An exposed β-strand edge offers backbone hydrogen bonds that water can also supply, so a binder has to compete with solvent while accommodating the side chains nearby. On the MTH1187 family thiamine-binding protein from Methanosarcinales, such a strand lay beside a helix bearing both hydrophobic and charged residues.

The target sequence: MANNIITAEIQIAVLGEDNDSLSGYISSAVKALEKMNIQYQVTPMGTAIQADSIDKILDACKTAHQAILDLGVNRILTNITIDHRIKGSKEMNDKVQSVLSKL

The starting design, a 91-residue minibinder: HRNRPIFLQIRLRLVDGKLLPNIRIESDAGGAVSEEFADFRREMKSRFRYLRSDLRDGKRLTLSFREPITEDELDAFLRALRRFIDALERD

In silico complex, binder last:
Amino acid sequence: MANNIITAEIQIAVLGEDNDSLSGYISSAVKALEKMNIQYQVTPMGTAIQADSIDKILDACKTAHQAILDLGVNRILTNITIDHRIKGSKEMNDKVQSVLSKL
Amino acid sequence: HRNRPIFLQIRLRLVDGKLLPNIRIESDAGGAVSEEFADFRREMKSRFRYLRSDLRDGKRLTLSFREPITEDELDAFLRALRRFIDALERD
């Protein structure tokens, strides 16, 4: 059975706050992702996230967003981009032909 | 029958304690998913009064909330989105 690999990027900006506070906000979001045992990587453009279901991706993004809200910020912009590859049925002939062509 | 990527972009902005979402959903499957996209658009327009929507080529759907929504409304939207994604995965 093939596992779906879903990748996402979450970018969170806190508006109307001191720039010195930005790393604290991002650290709180990353700590929340760590507790979920989700695969993530912090980059200069945002935080990349990988999981095997859309539910996990959406839950992770909401959790990271909420972790920053819980710090009492007034204005937040969260941008989430998800590359969801949906594996539909391949026709059986296509799979059989692939195997047969290698014999 | 479908082995097509779905591109999904969700922008959430906090306005006066409420969320203002903008969502883009796109597939390169063309006609294979156009009915599902049209059905989802129709469902979203019926459930959210201040929703502007645009569906192009049966596979590029933009949903823009013109008024902020609550956390409960976001949860309802996310549940509907999950069902839509699940429908696209079934053969």

All structures and effects here were computed, by comparing predicted interfaces, and none was measured. The binder's first strand paired with the target from Ile76 to His84, and its second helix lay against the target helix. Each step was made from, and compared with, the best design so far, called the working design.

The first step put Arg4Met+Leu88Ala into the binder, and the predicted outcome for binding was a large decline. Arg4, in a loop, had only grazed target Arg85 and Ile86, and Leu88, in the second helix, had grazed Ile86. The variant could not be placed reliably on the target. Such faint contacts did not explain the loss, and the starting design was kept.

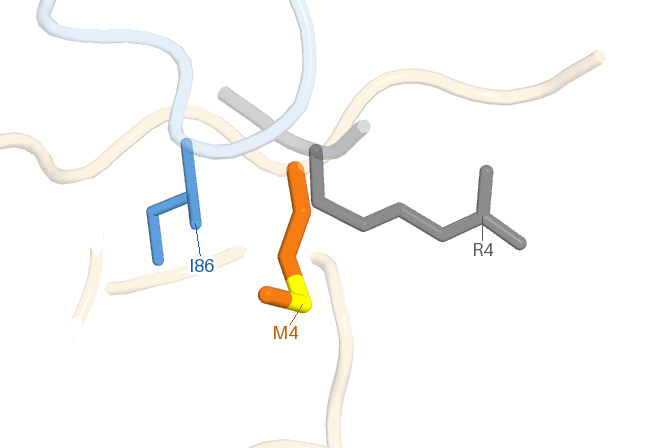
Arg4Met beside target Ile86, with the old side chain gray, the new one orange and the target blue. In every panel, a dashed line is a polar contact in that particular model; the text goes by what most predictions agree on, which may be fewer bonds.

The verdict on Leu14Glu was poorer predicted binding. On the first strand, Leu14 had rested against target Leu69 and Ile76 and shared a backbone hydrogen bond with Ile76. With glutamate, no dependable complex emerged, plausibly because a carboxylate is costly to strip of water beside hydrophobic groups.

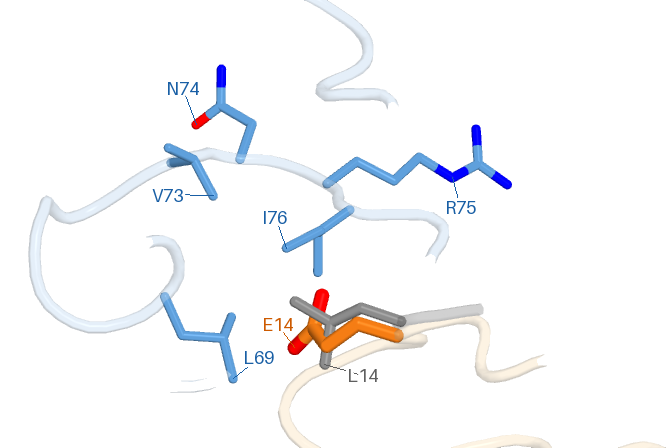
Leu14Glu among target Leu69, Val73, Asn74, Arg75 and Ile76.

In the model, Leu12Met seemed to hurt binding. Leu12, on the same strand, had lain against target His65 while its backbone paired with Thr78, whereas the variant's placement was uncertain. Methionine is also hydrophobic, so leucine's branched shape and lower flexibility may have mattered.

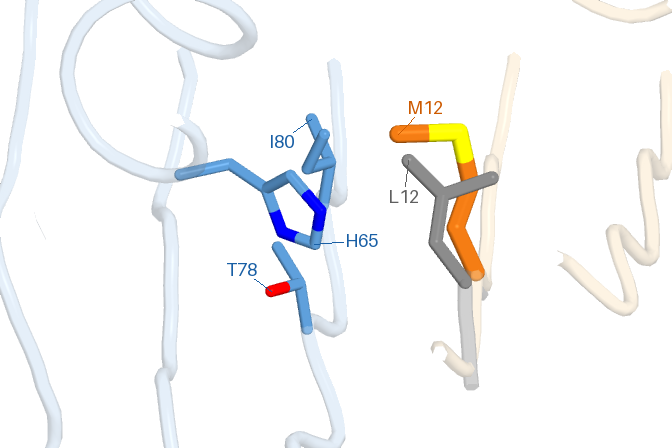
Leu12Met laid onto the earlier design's pose, with target His65, Thr78 and Ile80.

The same position then received Leu12Arg, and predicted binding fell steeply. Again no convincing arrangement was found. A long, charged side chain probably suited the space beside target His65 even less than methionine had, and leucine stayed.

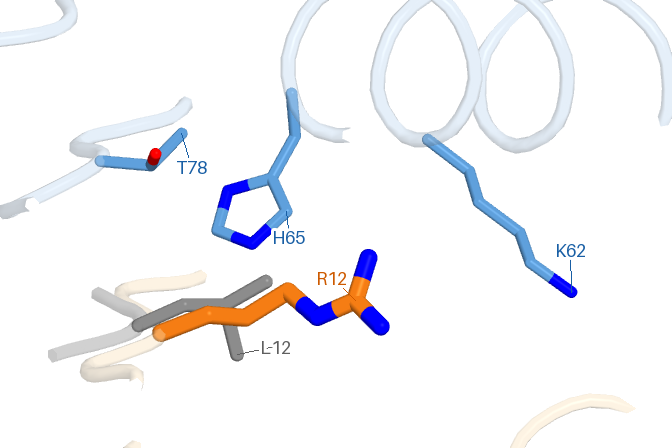
Leu12Arg near target Lys62, His65 and Thr78.

For Arg13Asp, the result was improved predicted binding. This strand residue kept its contact with target Leu77 and gained a salt bridge to Arg75. Further along, binder Val15 now touched target Arg75, and binder Asp16 formed a backbone hydrogen bond with target Asn74. Replacing a like charge with an opposite one probably secured this end of the pairing. Asp13 entered the working design.

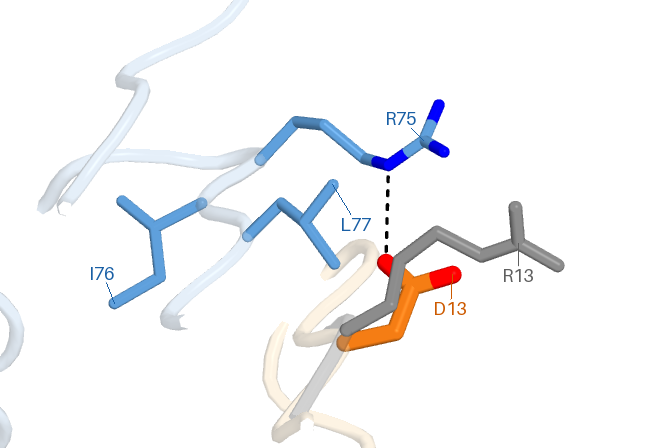
Arg13Asp with target Arg75, Ile76 and Leu77.

Leu8Ile appeared to help modelled binding greatly. Both isomers hydrogen-bonded through the backbone to target Ile82 and packed against it, so the local contacts did not explain the gain. Elsewhere, binder Phe7 shifted from target Thr81 to Asp83, binder Leu12 added packing with target Thr78, and binder Glu71 gained a hydrogen bond to target His65. Isoleucine's β-branching favors an extended backbone and may have settled the whole strand. Ile8 was carried forward.

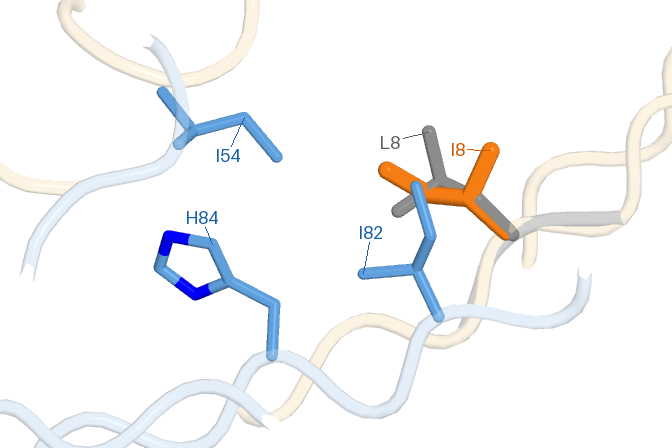
Leu8Ile with target Ile54, Ile82 and His84.

Next came Phe7Tyr+Ile8Leu, and the computed outcome was a large decline in binding. Phe7 had lain against target Asp83 and Arg85, whereas Tyr7 only brushed Ile82. Leu8 retained its contacts with target Ile82, but binder Val15 and Asp16 lost their hold on target Arg75 and Asn74. Undoing the previous step was the likelier cause, although tyrosine's share was not isolated.

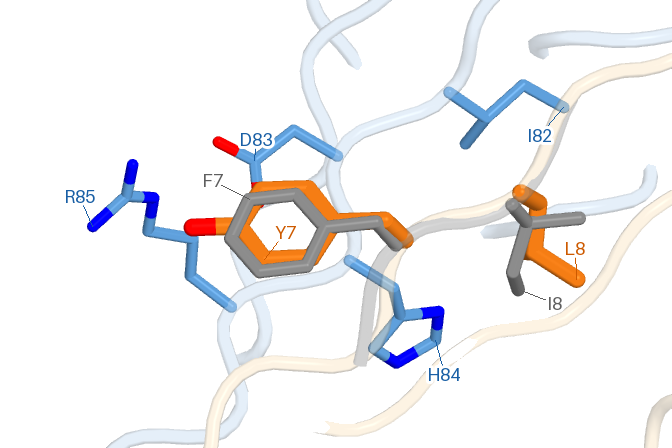
Phe7Tyr+Ile8Leu, with the old binder laid onto the new pose, beside target Ile82, Asp83, His84 and Arg85.

The upshot of Asn3Asp+Phe7Tyr was essentially unaffected predicted binding. In the binder loop, Asp3 kept asparagine's contact with target Lys87 and added a salt bridge to Arg85. With Ile8 present, Tyr7 stayed against target Asp83 and hydrogen-bonded to Arg85. These new polar contacts may only have repaid the cost of displacing water, and neither substitution was kept.

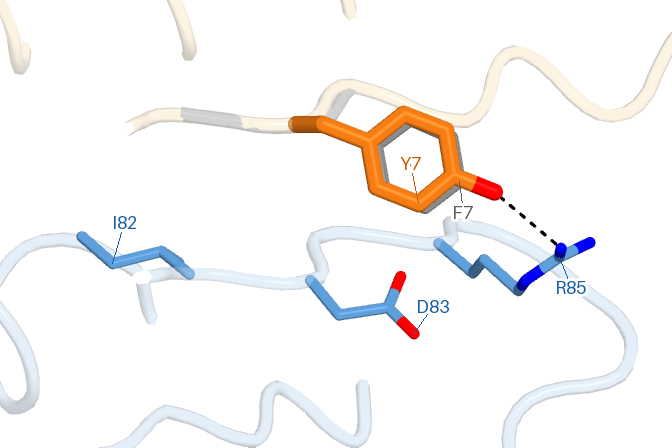
Phe7Tyr with target Ile82, Asp83 and Arg85.

Glu71Asp+Leu78Val, both in the second helix, seemed to hurt predicted binding badly. Glu71 had reached target Lys62 by a salt bridge, His65 by a hydrogen bond and Leu69 by packing, but the shorter aspartate held no lasting contact. Binder residue 78 moved from target Lys62 to Leu58. Either shortening could have been responsible.

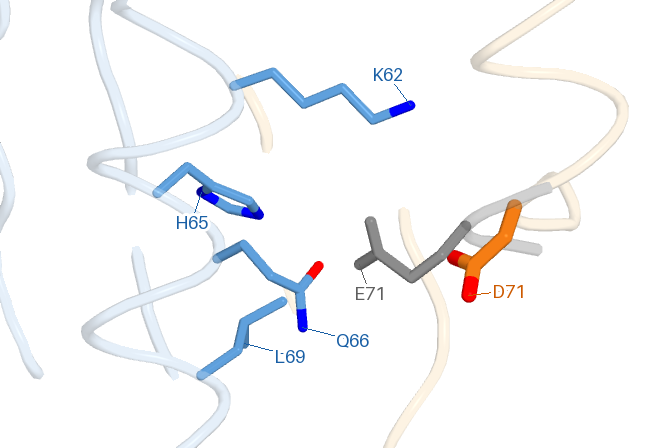
Glu71Asp with target Lys62, His65, Gln66 and Leu69.

The binder strand was given Ile8Leu+Leu12Lys, and expected binding dropped sharply. Ile8 had packed against target Ile82, and Leu12 against target His65 and Thr78, but the variant had no trustworthy placement. This step removed the favorable isoleucine and put a positive charge where arginine had fared poorly, so both may have contributed.

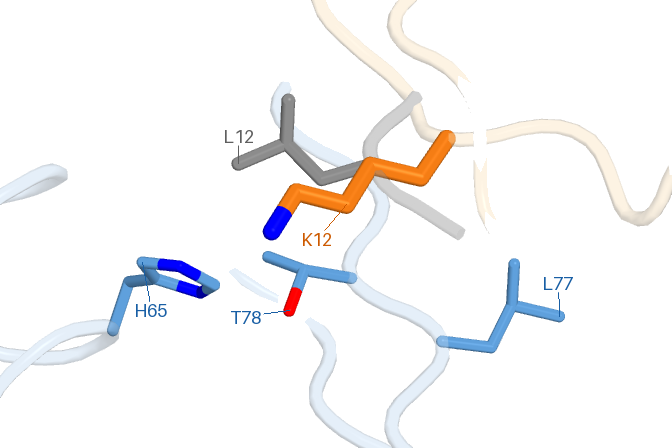
Leu12Lys laid onto the earlier design's pose, with target His65, Leu77 and Thr78.

The verdict on Asp75Met+Glu89Ile was much poorer predicted binding. From the binder helix, Asp75 had formed a salt bridge with target Lys62, while Glu89 had hydrogen-bonded to target His84 and touched Ile86. The variant gave no reliable complex. Losing these polar partnerships was a plausible cause, but their separate worth remained unknown.

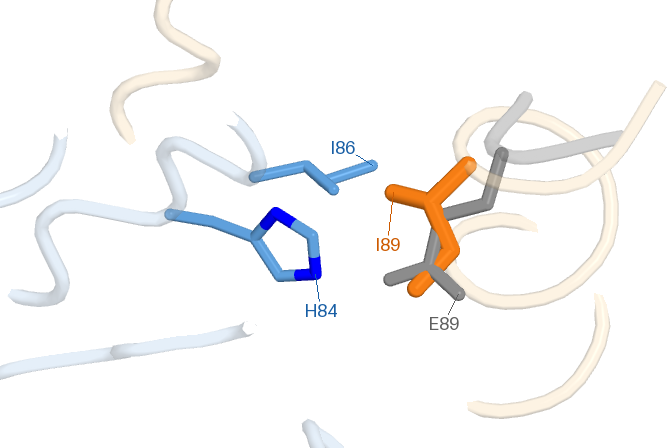
Glu89Ile laid onto the earlier design's pose, with target His84 and Ile86.

Phe7His+Arg82Ile looked neutral for modelled binding. His7 only skimmed target Ile82 and Asp83, giving up phenylalanine's closer packing. On the binder helix, isoleucine at position 82 exchanged arginine's salt bridge with target Asp55 for broader packing across Ile54, Asp55 and Leu58. Gains and losses may have cancelled, and the working design stood.

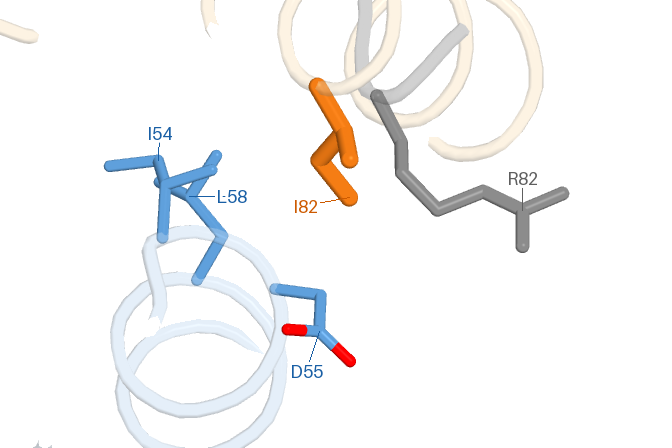
Arg82Ile with target Ile54, Asp55 and Leu58.

The binder helix was trimmed by Phe77Ala, with no appreciable change in predicted binding. Neither the ring nor the methyl group made sustained contact with the target, which was consistent with that indifference. Phe77 remained.

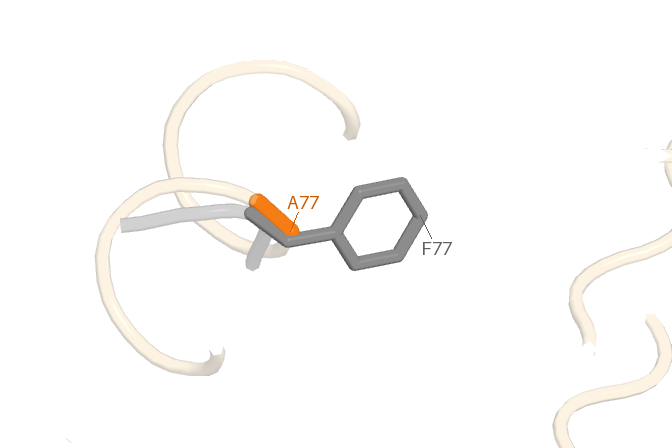
Phe77Ala, with no target residue close enough to be drawn.

For Arg11Tyr, the result was about the same predicted binding. Arg11, on the strand, had leaned on target Leu77, while tyrosine made only glancing contact with Leu77, Thr78 and Asn79. The arginine's packing apparently contributed little, but tyrosine offered no advantage and was not adopted.

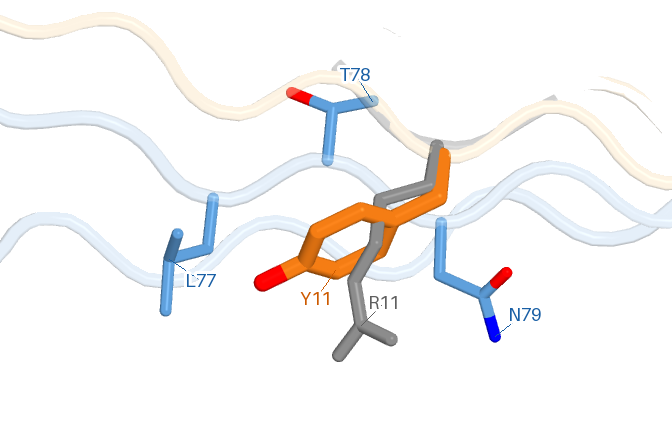
Arg11Tyr with target Leu77, Thr78 and Asn79.

Leu14Ser seemed to leave computed binding unchanged. Serine preserved the backbone bond to target Ile76 and, in place of packing against it, hydrogen-bonded to His65 and touched Leu69. Binder Glu71 lost its own contacts with those two residues. Leu14 stayed, but this tolerance suggested that glutamate's earlier trouble involved its charge more than the loss of leucine, although the working design had changed since.

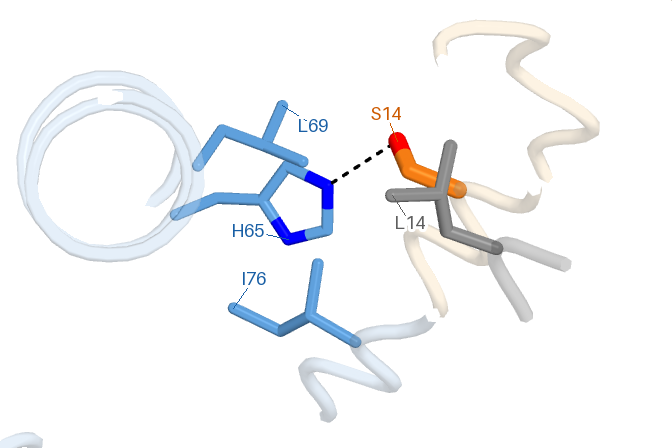
Leu14Ser with target His65, Leu69 and Ile76.

Leu81Met was introduced into the binder helix, and predicted binding held level. Both side chains rested on target Leu58, so this contact apparently accepted a change of hydrophobic shape that position 12 had not. The working design kept leucine.

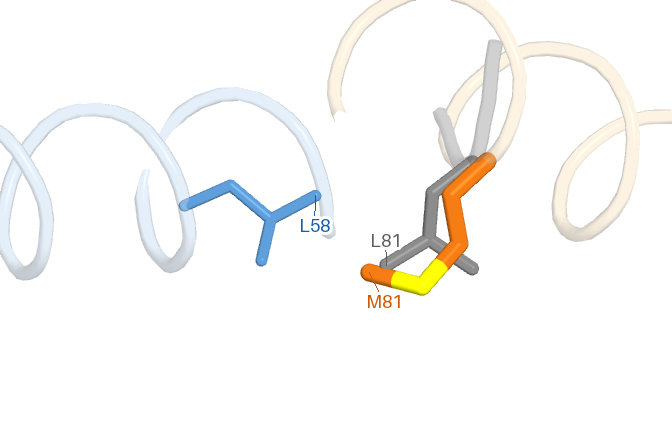
Leu81Met beside target Leu58.

The upshot of Leu78Val alone was much poorer predicted binding. Valine again met target Leu58 in place of Lys62. Binder Glu71 lost its salt bridge to that lysine, and binder Asp16 its backbone bond to target Asn74. Shorter and less suited to a helix, valine may have altered how the binder sat. It sufficed for a large loss, so the earlier pairing with Glu71Asp had revealed little about aspartate's cost.

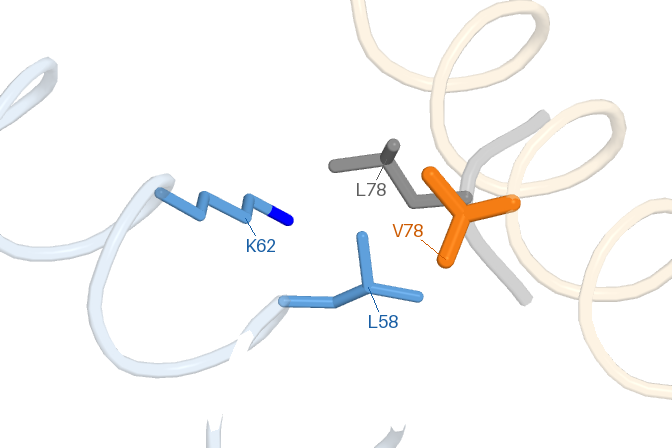
Leu78Val with target Leu58 and Lys62.

Ile6Thr+Asp86Arg appeared to help predicted binding. On the strand, Thr6 kept isoleucine's backbone hydrogen bond to target His84. On the helix, Asp86 had sat near the like charge of target Asp55, whereas Arg86 formed a salt bridge with it and packed against target Ile54. Turning repulsion into attraction was a plausible explanation, though neither substitution was tested alone. Both were kept.

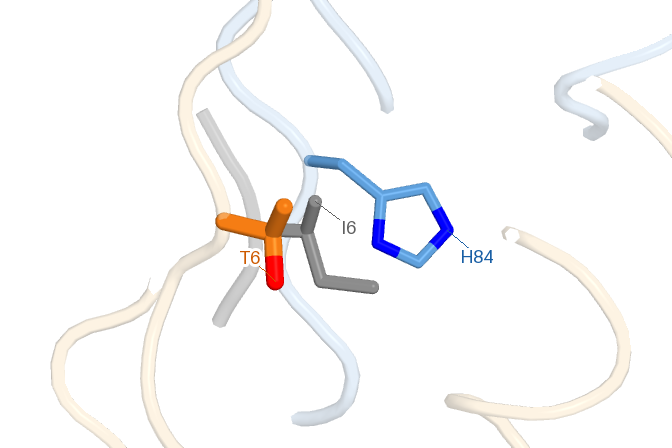
Ile6Thr beside target His84.

The best design overall carried Ile6Thr+Leu8Ile+Arg13Asp+Asp86Arg. Its interface was modelled with confidence, and its predicted binding was far better than that of the starting design.

Its sequence: HRNRPTFIQIRLDLVDGKLLPNIRIESDAGGAVSEEFADFRREMKSRFRYLRSDLRDGKRLTLSFREPITEDELDAFLRALRRFIRALERD

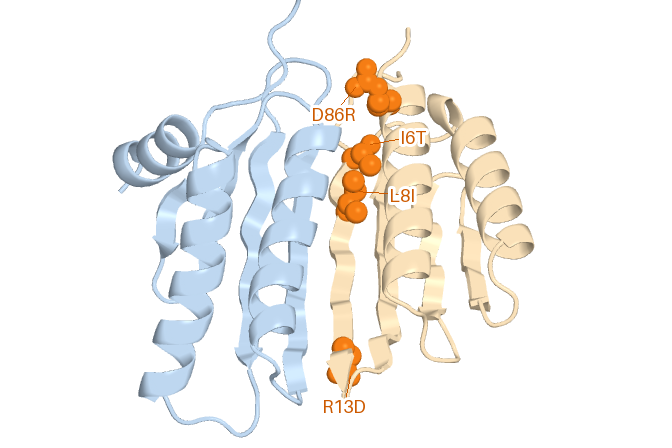
The whole final complex, with the target pale blue, the binder pale orange and the side chains that differ from the start as orange spheres.

Taken together, the predictions favored a binder whose backbone, from position 6 to 16, paired with the target from His84 to Asn74. That strand did best with β-branched isoleucine at 8 against target Ile82, leucine at 12 against target His65 and Thr78, and aspartate at 13 facing target Arg75. On the binder helix, they favored leucine at 78 and, less certainly, acidic residues at 71 and 75 around target Lys62, a hydrogen-bonding glutamate at 89 for target His84, and arginine at 86 opposite target Asp55. Leucine or methionine at 81 covered target Leu58.

Binder positions 11 and 77 tolerated the substitutions tried, and 14 accepted serine. The predictions argued against methionine or a positive charge at 12, glutamate at 14, a return to leucine at 8 and valine at 78, as well as the pairs Asp75Met+Glu89Ile and Arg4Met+Leu88Ala. At positions 8, 12 and 78, being hydrophobic was not enough, and modelled binding depended on the side chain's shape.